The starting design is a 64-residue minibinder modelled against an alpha/beta fold family hydrolase from Pseudomonadota. Its third helix lays mostly hydrophobic side chains along the target, with the second helix alongside and the tail reaching the target's N-terminus. All structures and binding outcomes here are computed, not measured.

Target sequence: MYVDGVIELNAALITAHPQVYAGLAADDLKTHLDAVRTFLGLCFQVRPDTETFERLLANAAMASWTMTRATPSMTVAVAEGLPKAQVPVLLLYGGKDSLVNVQPSIARARQLNARIQSTVYEHSGHAPFLEEAQRFNHDPATFVESAVAAGKNSD

Starting binder sequence: SKDIKKMKFFLKYFNSNFNSKEIKEFIKEQSDRLKSLKDSGASDEDYFLFYAFLLIFFGYFFIV

Predicted complex (target, then binder):
Amino acid sequence: MYVDGVIELNAALITAHPQVYAGLAADDLKTHLDAVRTFLGLCFQVRPDTETFERLLANAAMASWTMTRATPSMTVAVAEGLPKAQVPVLLLYGGKDSLVNVQPSIARARQLNARIQSTVYEHSGHAPFLEEAQRFNHDPATFVESAVAAGKNSD
Amino acid sequence: SKDIKKMKFFLKYFNSNFNSKEIKEFIKEQSDRLKSLKDSGASDEDYFLFYAFLLIFFGYFFIV
Repeated sequence: MYVDGVIELNAALITAHPQVYAGLAADDLKTHLDAVRTFLGLCFQVRPDTETFERLLANAAMASWTMTRATPSMTVAVAEGLPKAQVPVLLLYGGKDSLVNVQPSIARARQLNARIQSTVYEHSGHAPFLEEAQRFNHDPATFVESAVAAGKNSD
Repeated sequence: SKDIKKMKFFLKYFNSNFNSKEIKEFIKEQSDRLKSLKDSGASDEDYFLFYAFLLIFFGYFFIV
């Protein structure tokens, strides 16, 4: 399962927020903290309540720059891994995601692996697990159950 | 419970499938934070918000 993920580092797949992305990597603490808050705000079609947003922001602020440095390596490995996947793959995207270009990303993923499945949460941004939590909890469980059933049948 | 097991699987997956210094440092950092949450007697909501933070900023993990 892949949630709102970048398939590869390609301008067609990622919405342009150059100051935000640069700020997430910045050594200047004020620049970094401002970028983290702005990035978190961009994640939601409907912003969560103040307490939830503040706790998410606090968790992000406690993460070291290791998170920002690691992200490009993970994106490259996803593009290399999709053609090799021997297991079922589910892509979940928020249809209102302002960080990831959803339809081009699904199209690129299907080019890399024609068997992928995708689900679009048409009213969610980058966080369908918060914005449409009930549906999100159902869809991954249903996908896992179907994959387990297929595995048992092949034995 | 289920959230802790999912986080351990998430971290194990990245450690096994990504071999960059940056990913290894990130995995160690998040493992240490998860241990600190456990030692503090964290609630299910504390774990959920920790997982939500990871999904928001990393945007993916791979499960079968």

Substitutions are always in the binder, and each variant is compared with the baseline, the best design so far.

What does F57Y, in the third helix, do? Predicted binding is about the same. Phe57 lies against the target's Phe39, Ala60 and Met67, while tyrosine keeps only Met67 and its hydroxyl finds no steady partner. The baseline stands.

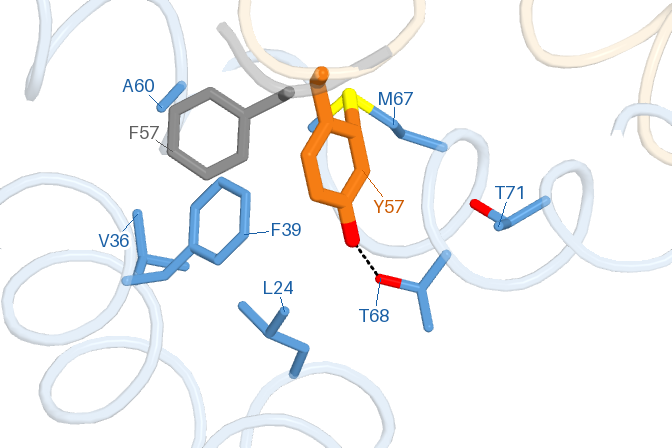
F57Y near the target's Phe39, Ala60 and Met67, with the old side chain gray, the new one orange and target residues blue. Dashes in these pictures mark polar contacts in a single prediction; the discussion ignores those that don't recur across predictions.

How does Y60I, late in that helix, fare? It makes little predicted difference and is not kept. Tyr60 touches the target's Tyr2, Gly5, Met74 and Val78. Isoleucine trades this packing for a backbone hydrogen bond to Tyr2, so the ring seems dispensable.

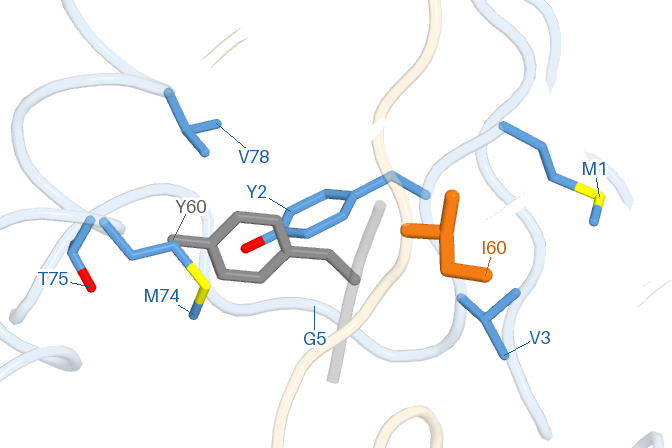
Y60I with the target's Tyr2, Gly5, Met74 and Val78.

What about F58L? Predicted binding hardly moves, and phenylalanine stays. Its ring rests on the target's Met67 and Met74, whereas the smaller leucine makes no lasting contact. A visible contact need not contribute much.

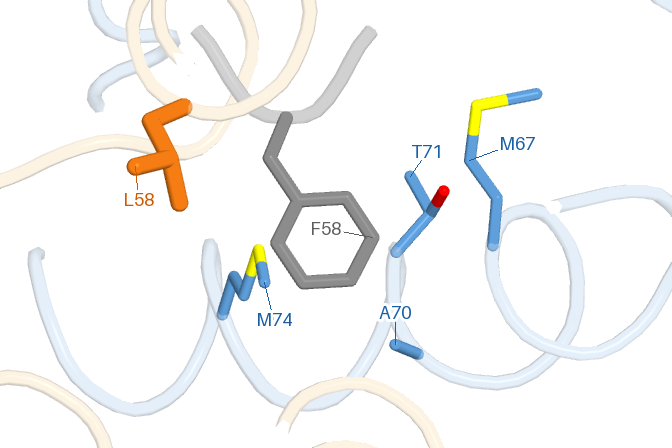
F58L beside the target's Met67 and Met74.

What happens with Y60P? Predicted binding is stronger, and this becomes the baseline. In place of tyrosine's contacts, proline nestles against the target's Asp4 and Gly5, with backbone hydrogen bonds to Tyr2 and Val6. The binder's Phe61 also gains the target's Thr75. Proline restricts the backbone and may shape the helix end to suit the target's N-terminal loop.

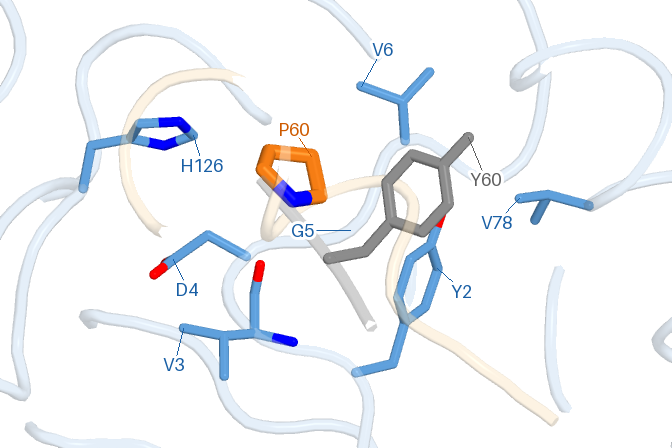
Y60P with the target's Tyr2, Asp4, Gly5 and Val6.

How does the complex respond to A52E, in the third helix? The substitution is predicted to destabilize it greatly and is dropped. Ala52 touches the target's Phe129, but with glutamate no reliable binding arrangement emerges. A plausible cause is the cost of burying a charge against a hydrophobic surface.

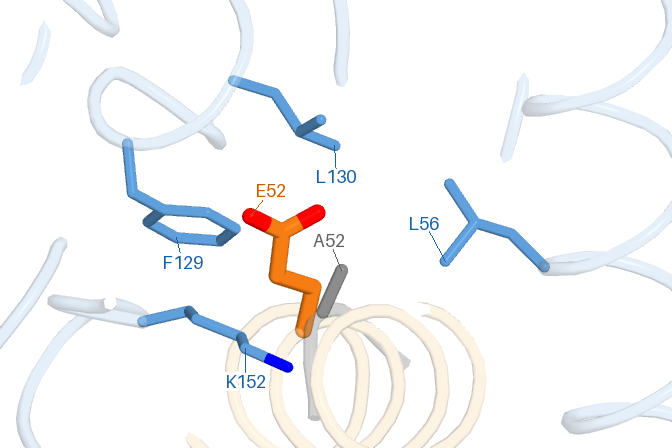
A52E near the target's Leu56, Phe129 and Leu130.

What comes of pairing F14N in the first helix with I63Y in the tail? Predicted binding is essentially level, so neither is kept. Asparagine loses Phe14's contact with the target's Met74. Ile63, by now against the target's Tyr2 and Val78, gives way to a tyrosine touching Tyr2 and Val89. Both effects may be small, or they may cancel.

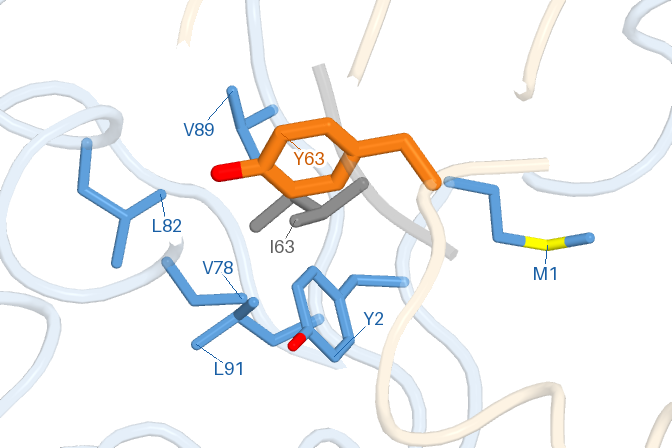
I63Y with the target's Tyr2, Val78 and Val89.

And D46W, early in the third helix? Predicted binding is far weaker, and aspartate stays. Asp46 forms a salt bridge with the target's Arg55, while the tryptophan variant cannot be placed with confidence. The lost charge, the added bulk or both could be responsible.

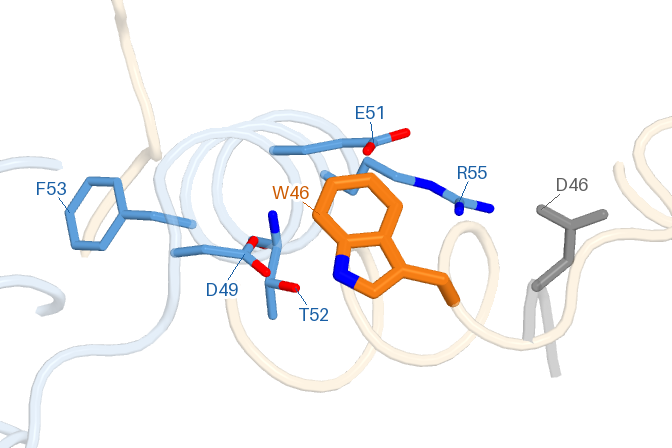
D46W, laid onto the earlier design's pose, near the target's Glu51, Thr52 and Arg55.

What do I56N and F61V do together in that helix? They are predicted to destabilize the complex severely and are discarded. Ile56 sits among the target's Leu40, Phe44, Leu56 and Phe129, and Phe61 covers its Thr71, Met74 and Thr75. The variant's placement is uncertain. A polar amide in an oily pocket and a shortened side chain could each hurt, but the pair cannot separate them.

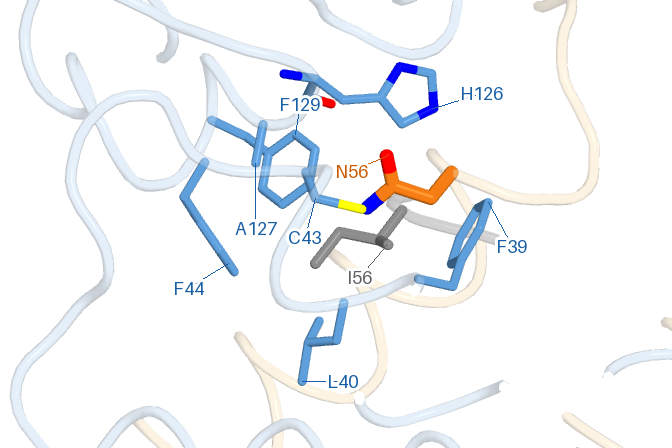
I56N among the target's Leu40, Phe44 and Phe129.

Where does R33N, in the second helix, lead when combined with D46Q? To much weaker predicted binding, so the baseline holds. Arg33 hydrogen-bonds to the target's Asn59 and leans on its Met62, while Asp46 pairs with its Arg55. The variant has no dependable position on the target. Asparagine may be too short, and glutamine cannot form a salt bridge, though either loss might suffice.

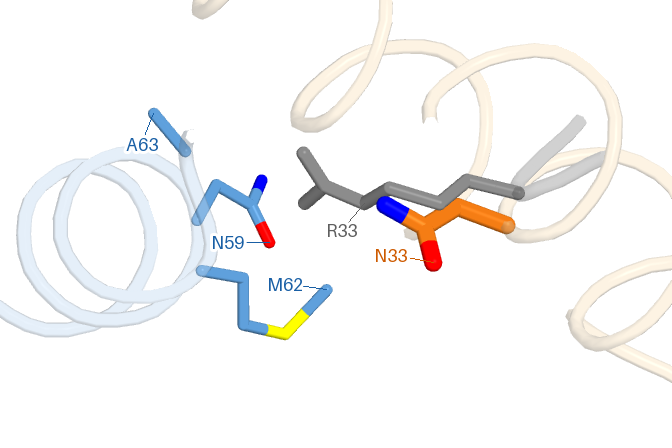
R33N near the target's Asn59 and Met62.

What follows from F18Y, in the loop after the first helix, with I63P? The pair is predicted to stabilize the complex, and both carry forward. Tyr18 keeps phenylalanine's contacts with the target's Met74 and Ala77, adds Ser73, and hydrogen-bonds to the Met74 backbone. Pro63 retains the target's Tyr2 but gives up Val78. The new bond or a stiffer tail could explain the gain.

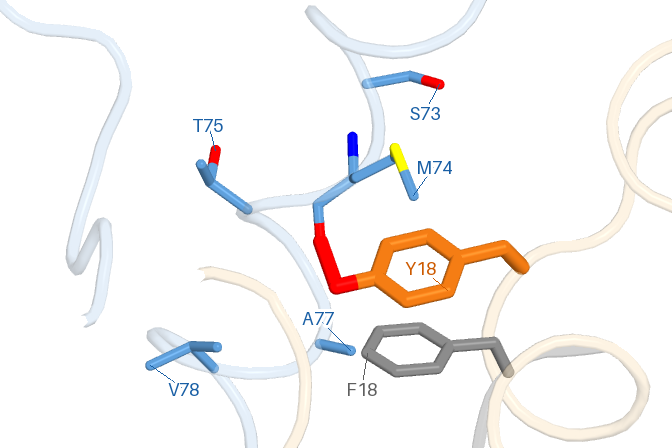
F18Y with the target's Ser73, Met74 and Ala77.

How do F48Y and P60L compare? Predicted binding is weaker, and both are set aside. Either ring at binder position 48 touches the target's Leu130. Leu60 keeps the backbone bond to the target's Val6 and reaches Val3 and His126, but loses proline's fit against Asp4 and Gly5. The binder's Tyr18 also loses its hydrogen bond. Removing proline is a likely cause, although F48Y may contribute.

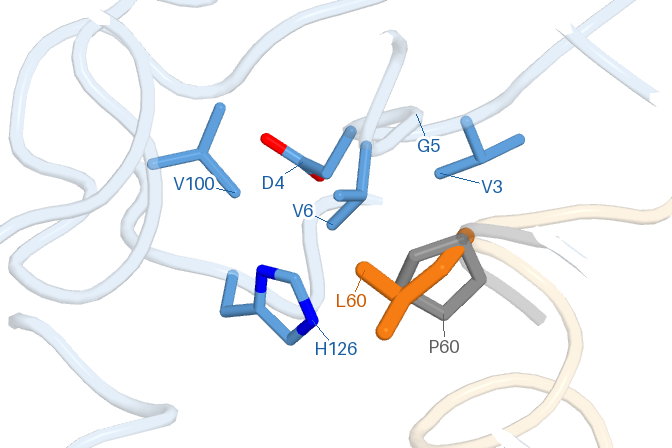
P60L with the target's Val3, Asp4, Gly5, Val6 and His126.

What does A52Q bring? Stronger predicted binding, and a new baseline. Ala52 now only grazes the target, whereas glutamine reaches across its Phe129 and Leu130. Glutamine is about the size of glutamate but neutral, which suggests that charge was the earlier problem here.

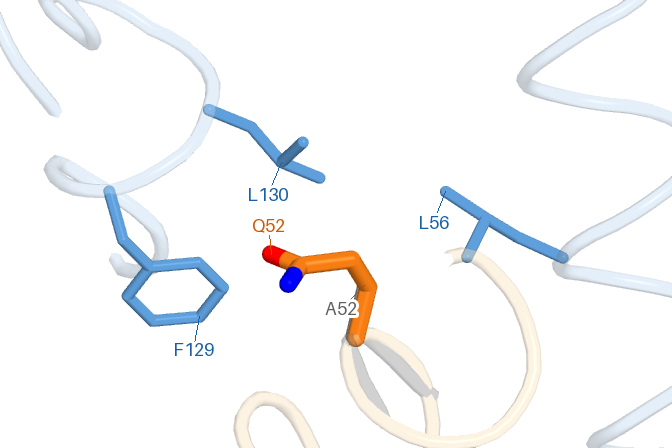
A52Q beside the target's Phe129 and Leu130.

Do E25R and E29D, in the second helix, change anything? Predicted binding stays much as it is, and neither is adopted. Both side chains at binder position 25 merely skim the target. Glu29 hydrogen-bonds to the target's Ser64 and Thr66, bonds that the shorter aspartate loses. They may be worth little, unless the arginine compensates.

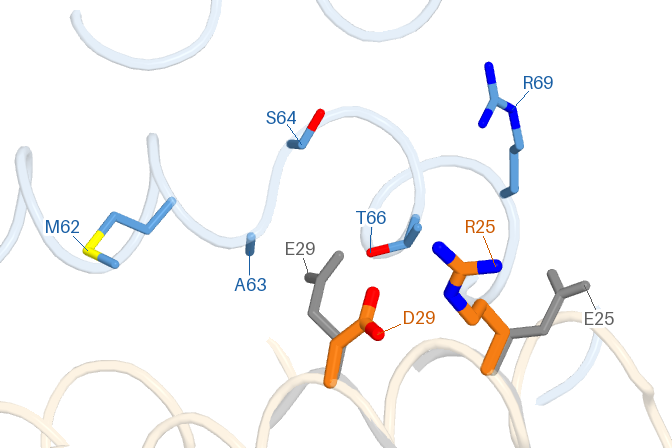
E25R and E29D near the target's Ser64, Thr66 and Arg69.

What is the effect of L49Y in the third helix with V64Q at the C-terminus? Together they are predicted to stabilize the complex and join the baseline. Tyr49 preserves leucine's contacts with the target's Arg55 and Leu56, and adds packing and a hydrogen bond to its Thr52. Gln64, like valine, touches the target's Met1 and bonds to its backbone. The contacts point toward tyrosine, though it is not tested alone.

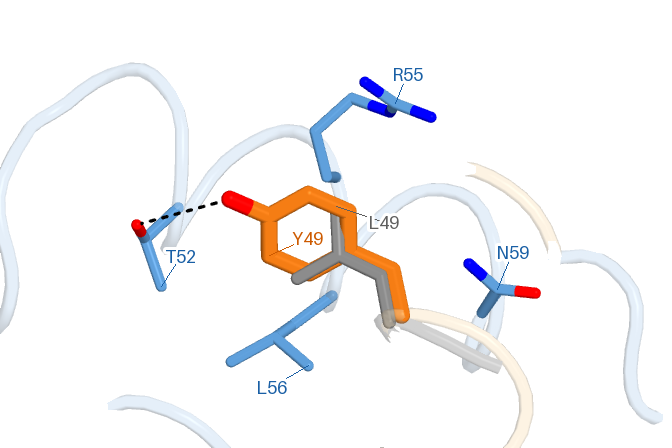
L49Y with the target's Thr52, Arg55 and Leu56.

How about E45S with F58M, both in the third helix? Predicted binding weakens, so the baseline remains. Glu45 forms a salt bridge with the target's Arg55, despite the like charge of its nearby Glu51, and serine offers only a hydrogen bond. Met58 loses the ring's contacts with the target's Met67 and Met74. Since F58L lost these at little cost, the salt bridge is the likelier explanation, though unproven.

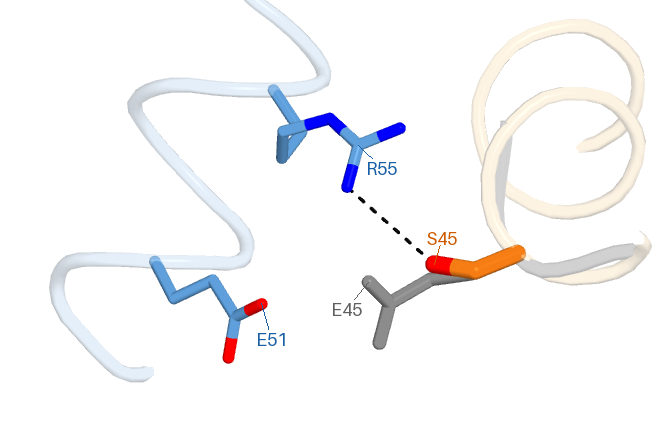
E45S near the target's Glu51 and Arg55.

What do K2I and M7I do in the first helix? Predicted binding is practically unchanged, and they are not kept. Neither position holds a steady contact with the target before or after, so the new side chains seem to have nothing to grip.

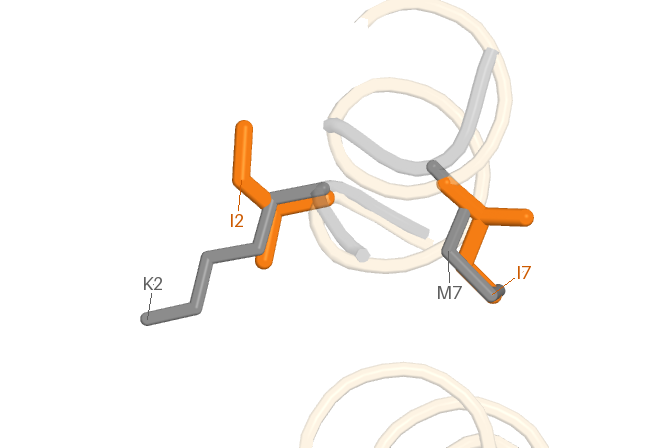
K2I and M7I, with no target residue close enough to draw.

The best design overall carries F18Y, L49Y, A52Q, Y60P, I63P and V64Q. Its predicted binding is far stronger than the starting design's, and its interface is modelled with confidence.

Final binder sequence: SKDIKKMKFFLKYFNSNYNSKEIKEFIKEQSDRLKSLKDSGASDEDYFYFYQFLLIFFGPFFPQ

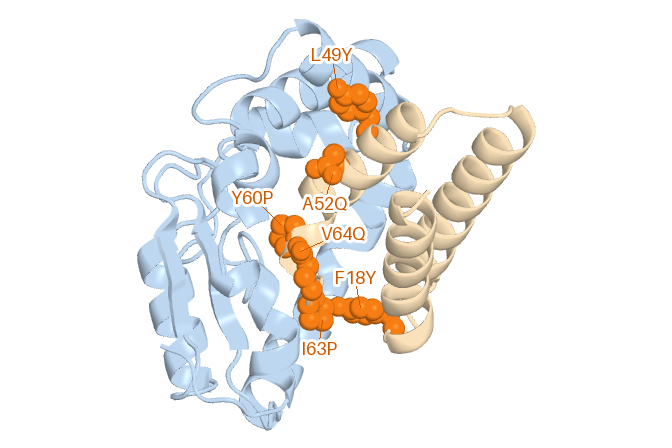
The final complex, with the target pale blue, the binder pale orange and side chains that differ from the start as orange spheres.

The predictions favor a hydrophobic third helix with polar partners at its edge. In the binder, Ile56 fills the pocket by the target's Phe44, Leu56 and Phe129, flanked by the rings of Phe53, Phe57 and Phe61. They favor acidic side chains at binder positions 45 and 46 facing the target's Arg55, neutral glutamine at 52 over its Phe129 and Leu130, and proline at 60 against its N-terminal loop. With less certainty, because the evidence comes from paired substitutions, they favor tyrosines at 18 and 49 that both pack and hydrogen-bond, and a long arginine at 33 reaching the target's Asn59.

They argue against a negative charge at binder position 52, replacing Asp46 with a bulky neutral residue, and making 56 polar while shrinking 61. The substitutions tried in the first helix offer no predicted gain.